User: The target is a Rieske domain-containing protein: MEDRGEGEEPAAGLHFVGMKEDLIKAKRSFRTLEGRDILVLYHQEMFYALDFHCYHAGGPLQNGDIEEFDGKLCIVCPKHKYKISLAEGESIYRATNPYDPVPTTRWYSKGIKQRVHTVTETDGDVYVTLSHMSRFIESDYFQGEKGKAERERMEAEDSSKKSNTTS

The starting design is an 84-residue minibinder: MEIVRRVVESLRREGLVEESYLYELKDAVKRRMERGEKVPGLDLEELYRIAVEILKYFGDESNRRYVARKKRRALRIMERYLRQ

Folding the sequences together gives this model.
Amino acid sequence: MEDRGEGEEPAAGLHFVGMKEDLIKAKRSFRTLEGRDILVLYHQEMFYALDFHCYHAGGPLQNGDIEEFDGKLCIVCPKHKYKISLAEGESIYRATNPYDPVPTTRWYSKGIKQRVHTVTETDGDVYVTLSHMSRFIESDYFQGEKGKAERERMEAEDSSKKSNTTS
Amino acid sequence: MEIVRRVVESLRREGLVEESYLYELKDAVKRRMERGEKVPGLDLEELYRIAVEILKYFGDESNRRYVARKKRRALRIMERYLRQ
């Protein structure tokens, strides 16, 4: 990582994802890097990169609202409102015990569930380095063969419904 | 309905009713109602209305007792269903 050798070869796993100005204008960009679907985000002057498919059900995060919850900037999965921190991929949620004498809503964590990746800017160009895959993180499932097949079946069903609705 | 078991199990195991599970419950109940399906022992319309009301005020400190009361009602409905 700290090796700044001659030749100007990018480090293994360093992927160009676009020019800074283009990514800022788009705000959200889809990329496939080493067969992995990635969402690149620009929000409040910061770039983020994370797995494109929500760890819970594989749905796309592209249209998720970005909001702050419990001091953490999160993207909200459109399907079932799972809240995933952009910095760490932590899944957080609100909950209460309705049988407590004083029922209080609190924030809880399921831990890291969505893989996030490193964004690097150099001379107006933006790169992503994929996270080290030494540990399974639950969003990985939807990047593998079974999860991809599951997503494709759901997408085919949605397309079939759309073709049935108009003509 | 598997979401009903998950909600009840979450309460029994962790003492918590999670907002995300309520969204899943609402969606599952709504889809069944739209298809005209019935679930023996489960009043889908009542459960749907309660889920909507809970989510409307989720995290609203001014209404926390009201919301807790509605959650307890929903849980009683779901627990009775599971005992069948």

How does it sit on the target?

Advisor: It has no reliable placement. All structures and binding outcomes here are computed predictions, not measurements. Each candidate makes substitutions in the template, meaning the best binder so far.

User: Is glutamine in place of Arg65 favourable or unfavourable for binding?

Advisor: Favourable, by prediction. The binder now settles into place, with Gln65 in helix 4 hydrogen-bonding to the backbone of target Pro101 and resting against Pro103. This proline-rich loop may prefer a shorter, uncharged side chain. Gln65 enters the template.

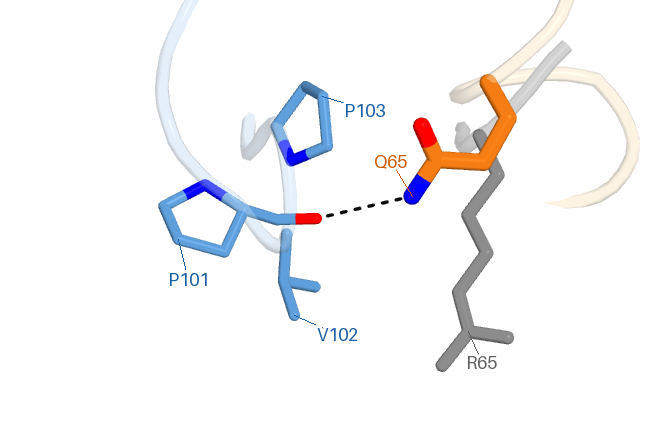
Glutamine (orange, new) in place of Arg65 (gray, old), with target Pro101, Val102 and Pro103 in blue. Here and below, any dashes link polar atoms that lie close in one sampled model; a bond that most other predictions lack is treated as absent in the text.

User: With isoleucine in place of Leu16 and methionine in place of Glu18, where does the candidate land relative to the template?

Advisor: Below it in predicted binding. In this binder loop, Ile16 keeps target Ala95 and Tyr108 and adds Tyr93 and Thr96. Met18 still touches target Tyr93 and Lys110 but cannot form glutamate's salt bridge to the lysine. That loss may matter, though neither substitution is isolated.

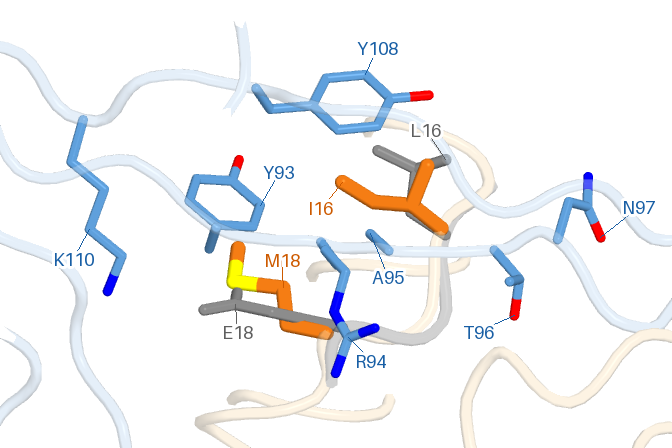
Isoleucine and methionine in place of Leu16 and Glu18, with target Tyr93, Ala95, Tyr108 and Lys110.

User: Is histidine in place of Glu24, with tyrosine in place of Gly59, an upgrade or a downgrade?

Advisor: A large predicted downgrade, leaving no dependable placement. Glu24 in helix 2 hydrogen-bonds to target His56 and Tyr82 and touches His80, while loop residue Gly59 grazes target Arg94 and Thr105. Losing those bonds or crowding the loop could each be responsible.

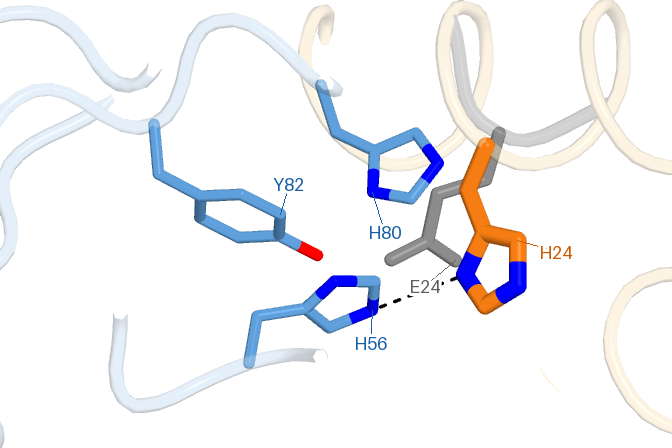
Histidine in place of Glu24, with target His56, His80 and Tyr82.

User: Is arginine in place of Lys71 enhancing, neutral or detrimental for affinity?

Advisor: Detrimental, as modelled. Lys71 in helix 4 hydrogen-bonds to target Thr96 and touches Pro98; arginine touches both without the bond. Target Pro98 also loses binder Ala68 and gains Leu11, suggesting that the bulkier tip shifts the fit.

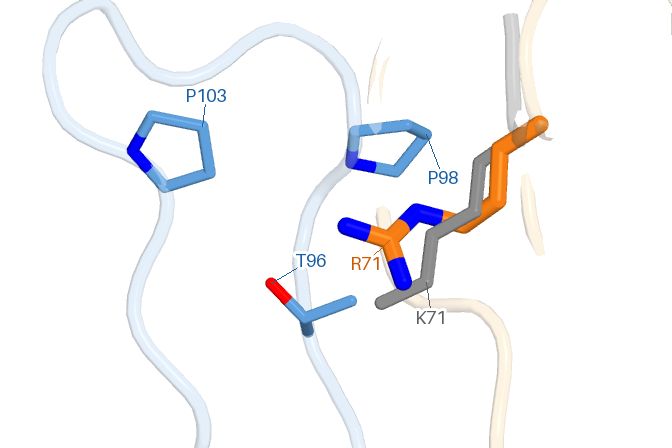
Arginine in place of Lys71, with target Thr96, Pro98 and Pro103.

User: What do arginine in place of Val17 and lysine in place of Arg72 do to affinity?

Advisor: They sharply reduce predicted affinity, and the placement becomes uncertain. Loop residue Val17 pairs backbones with target Thr96 and lies against Pro98. Arg72 in helix 4 bonds to that proline's backbone and contacts both it and target Tyr99. Either substitution could disturb this hold.

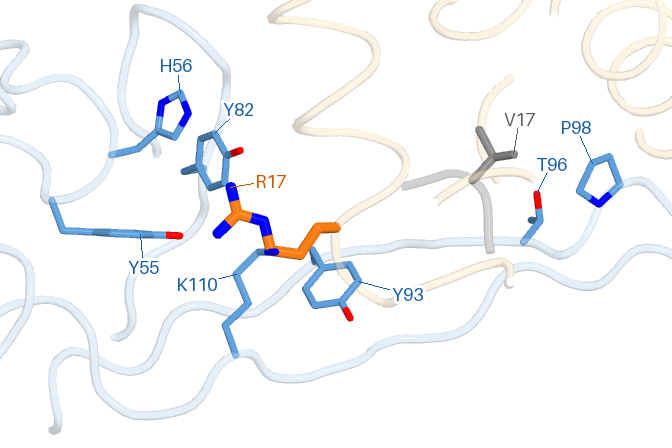
Arginine in place of Val17, overlaid on the template's pose, with target residues including Thr96 and Pro98.

User: Does glutamate in place of Arg72 give stronger binding than the template?

Advisor: No, predicted binding weakens, and no clear pose emerges. Glutamate cannot donate arginine's hydrogen bond to the backbone of target Pro98, and it probably covers less of Tyr99. The template still carries only the Gln65 substitution.

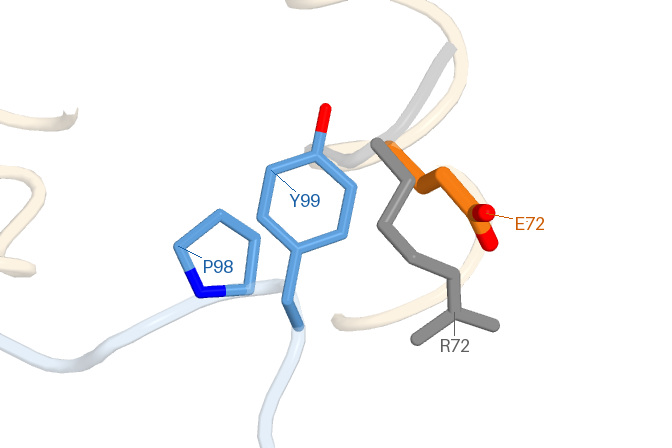
Glutamate in place of Arg72, with target Pro98 and Tyr99.

User: Is methionine in place of Gln65 favourable or unfavourable?

Advisor: Neither; it looks neutral in the predictions. Methionine loses the bond to target Pro101 but stays against Pro103, so uncharged packing may matter more than that bond. Gln65 stays.

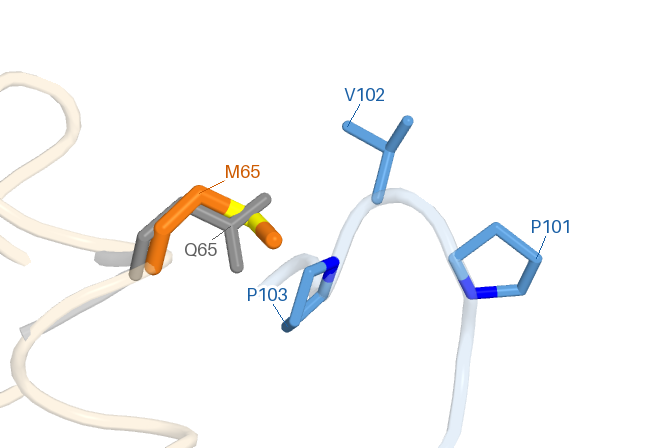
Methionine in place of Gln65, with target Pro101, Val102 and Pro103.

User: Where does tyrosine in place of Leu11 land relative to the template?

Advisor: Above it in computed binding. Both side chains reach from helix 1 to target Tyr99, which may prefer an aromatic partner. Binder Phe58 also gains a backbone hydrogen bond to target Thr105. Tyr11 is carried forward.

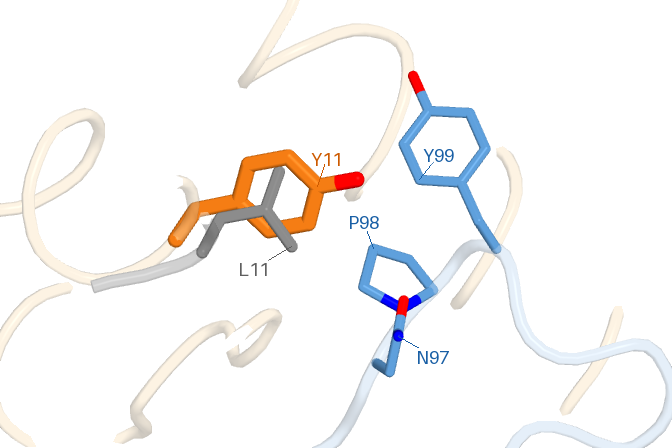
Tyrosine in place of Leu11, with target Asn97, Pro98 and Tyr99.

User: Is asparagine in place of Ser20 an upgrade or a downgrade?

Advisor: A large upgrade, as modelled. This helix 2 position keeps its contact with target Tyr82 and adds hydrogen bonds to the backbones of His80 and Lys81. The amide apparently reaches groups that serine is too short to meet. Asn20 joins the template.

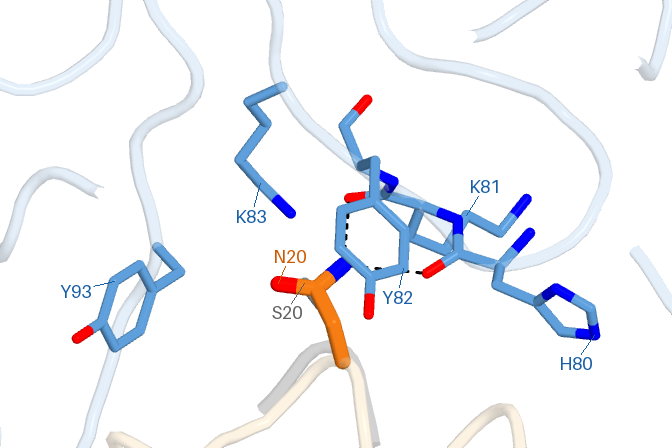
Asparagine in place of Ser20, with target His80, Lys81 and Tyr82.

User: How would you classify leucine in place of Tyr11 together with glutamine in place of Phe58?

Advisor: Detrimental to predicted affinity. Leu11 touches target Pro98 as well as Tyr99, but loop residue Gln58 loses phenylalanine's hold on target Arg94, Ala95 and Thr105. Binder Arg64 leaves target Val102 and Pro103, and Gln65 loses its hydrogen bond. New contacts with target Tyr99, Met154 and Lys161 do not compensate. Leucine already trails tyrosine at position 11, so Gln58 cannot take all the blame.

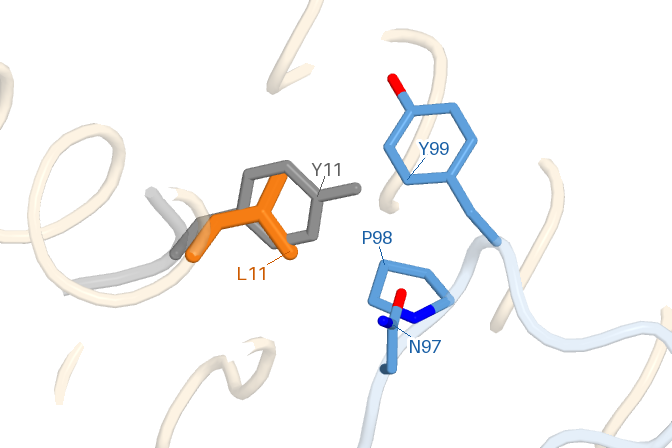
Leucine in place of Tyr11, with target Asn97, Pro98 and Tyr99.

User: What happens to affinity with arginine in place of Tyr21 and glutamine in place of Lys71?

Advisor: It is predicted to rise, though the contacts do not explain why. Tyr21 in helix 2 only brushes target Tyr82 and Lys110, and arginine puts a like charge near that lysine. Gln71 keeps target Pro98 but loses the Thr96 bond, while binder Phe58 switches its backbone bond from target Thr105 to Arg94. Both substitutions are kept, with neither credited alone.

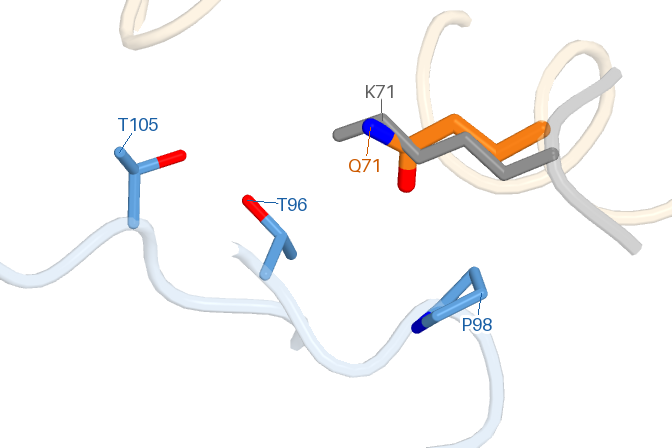
Glutamine in place of Lys71, with target Thr96, Pro98 and Thr105.

User: Does tyrosine in place of Gln71 strengthen binding?

Advisor: No, modelled binding weakens greatly. Tyrosine touches target Thr96 as well as Pro98, but binder Phe58 loses its backbone bond to target Arg94. As with arginine here, bulk may displace neighbouring contacts.

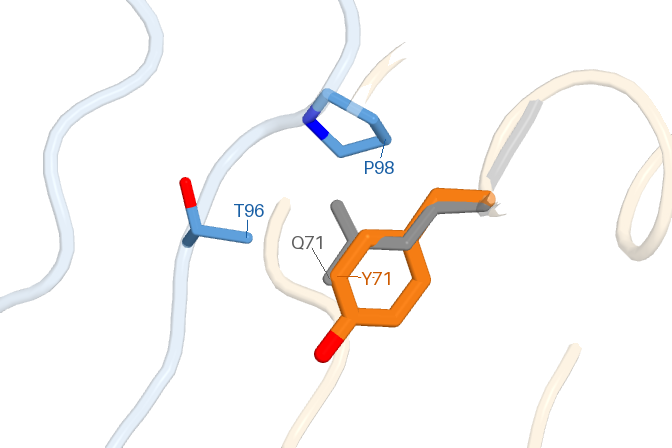
Tyrosine in place of Gln71, with target Thr96 and Pro98.

User: Is phenylalanine in place of Asn20 favourable or unfavourable?

Advisor: Unfavourable, by prediction. The ring meets target Tyr82, Tyr93 and Lys110 but cannot bond to the His80 and Lys81 backbones. Binder Glu18 also loses its salt bridge to target Lys110. Extra packing seems a poor trade for these polar contacts.

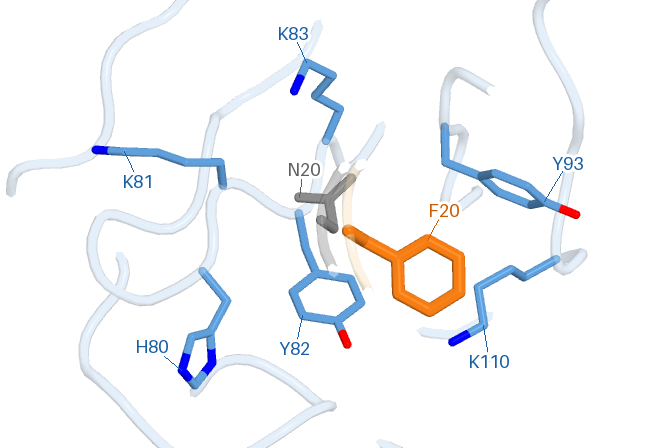
Phenylalanine in place of Asn20, with target His80, Lys81, Tyr82, Tyr93 and Lys110.

User: Where does a candidate with valine in place of Glu14 and phenylalanine in place of Arg76 land?

Advisor: On par in predicted binding, so the template stands. Glu14 in helix 1 and Arg76 in helix 4 only skim target Tyr93 and Tyr99, respectively, and neither replacement makes a lasting contact. Both positions look peripheral.

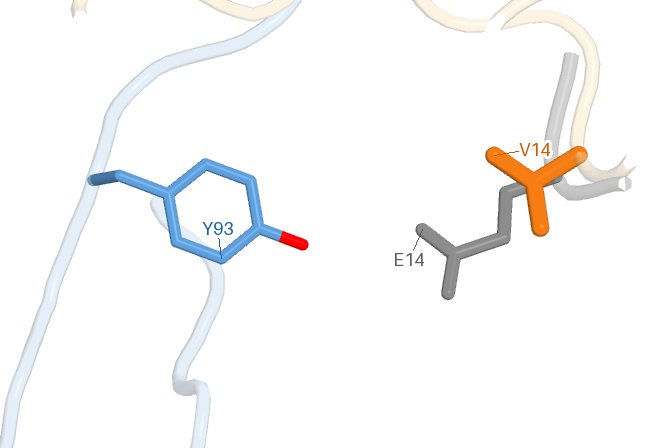
Valine in place of Glu14, with target Tyr93.

User: Is glutamine in place of Arg31 an upgrade or a downgrade?

Advisor: Neither; it is a predicted sideways move. Arg31 in helix 2 lies against target Lys161 despite their like charges, whereas glutamine hardly reaches it. Lost packing may offset relieved repulsion. Arg31 stays.

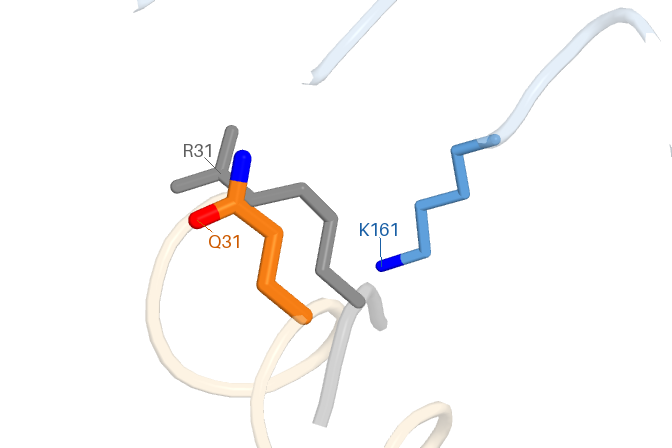
Glutamine in place of Arg31, with target Lys161.

User: Is tryptophan in place of Tyr11 enhancing, neutral or detrimental?

Advisor: Neutral for computed affinity. Tryptophan keeps target Tyr99 and adds Asn97 and Pro98, while binder Arg31 loses its packing against target Lys161. One aromatic ring appears sufficient, and Tyr11 remains.

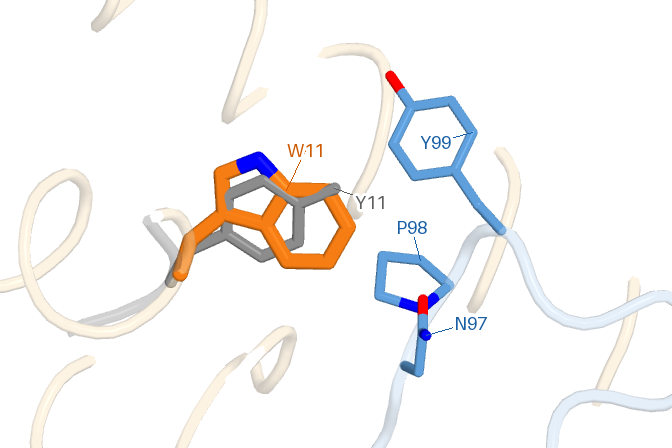
Tryptophan in place of Tyr11, with target Asn97, Pro98 and Tyr99.

User: What does alanine in place of Glu19 do to affinity?

Advisor: It is expected to reduce it greatly. This helix 2 position still pairs backbones with target Arg94, but loses the salt bridge and packing against that residue. The acidic side chain therefore looks like an anchor.

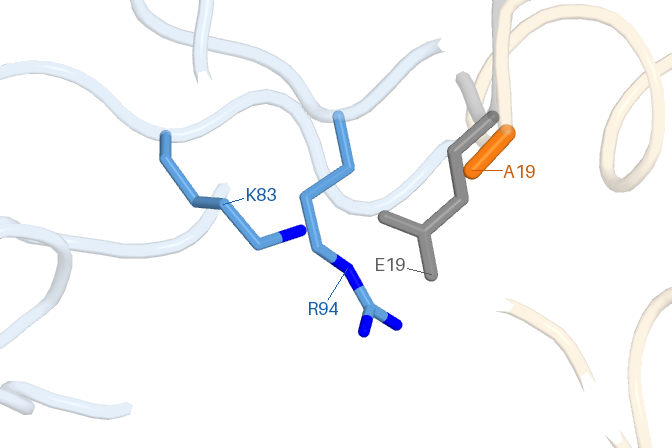
Alanine in place of Glu19, with target Lys83 and Arg94.

User: Which design is best overall?

Advisor: The template carrying Tyr11, Asn20, Arg21, Gln65 and Gln71 has a confidently modelled interface and far better predicted binding than the start.

Its sequence is: MEIVRRVVESYRREGLVEENRLYELKDAVKRRMERGEKVPGLDLEELYRIAVEILKYFGDESNRQYVARKQRRALRIMERYLRQ

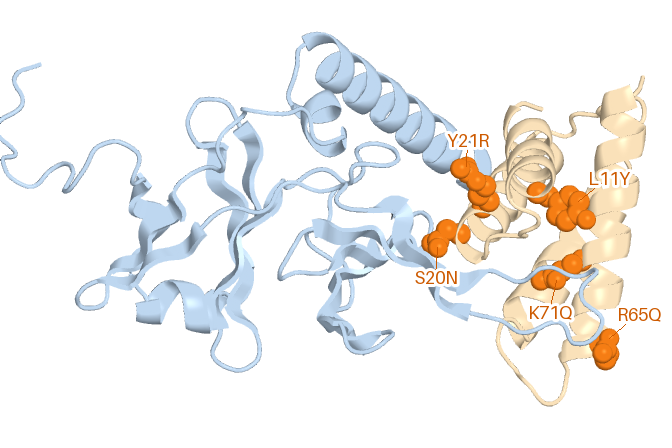
The whole final complex, with the target pale blue, the binder pale orange and side chains that differ from the start as orange spheres.

User: What does this target want from a binder?

Advisor: The predictions favour backbone pairing from binder Val17 and Glu19 to target Thr96 and Arg94, with an acid at position 19 for Arg94 and probably at 18 for Lys110. They favour a small amide at binder position 20 for the backbones of target His80 and Lys81, with binder Glu24 bonding to target His56 and Tyr82.

Around the target's proline-rich loop, they favour a binder with an aromatic residue at 11, uncharged glutamine or methionine at 65, arginine at 72 and probably phenylalanine at 58. Glutamine is accommodated at 71, though its separate effect is unknown.

They disfavour bulky residues at 20 or 71, charge reversal at 72 and trimming Glu19 to alanine. Touching more of the target does not by itself improve predicted binding.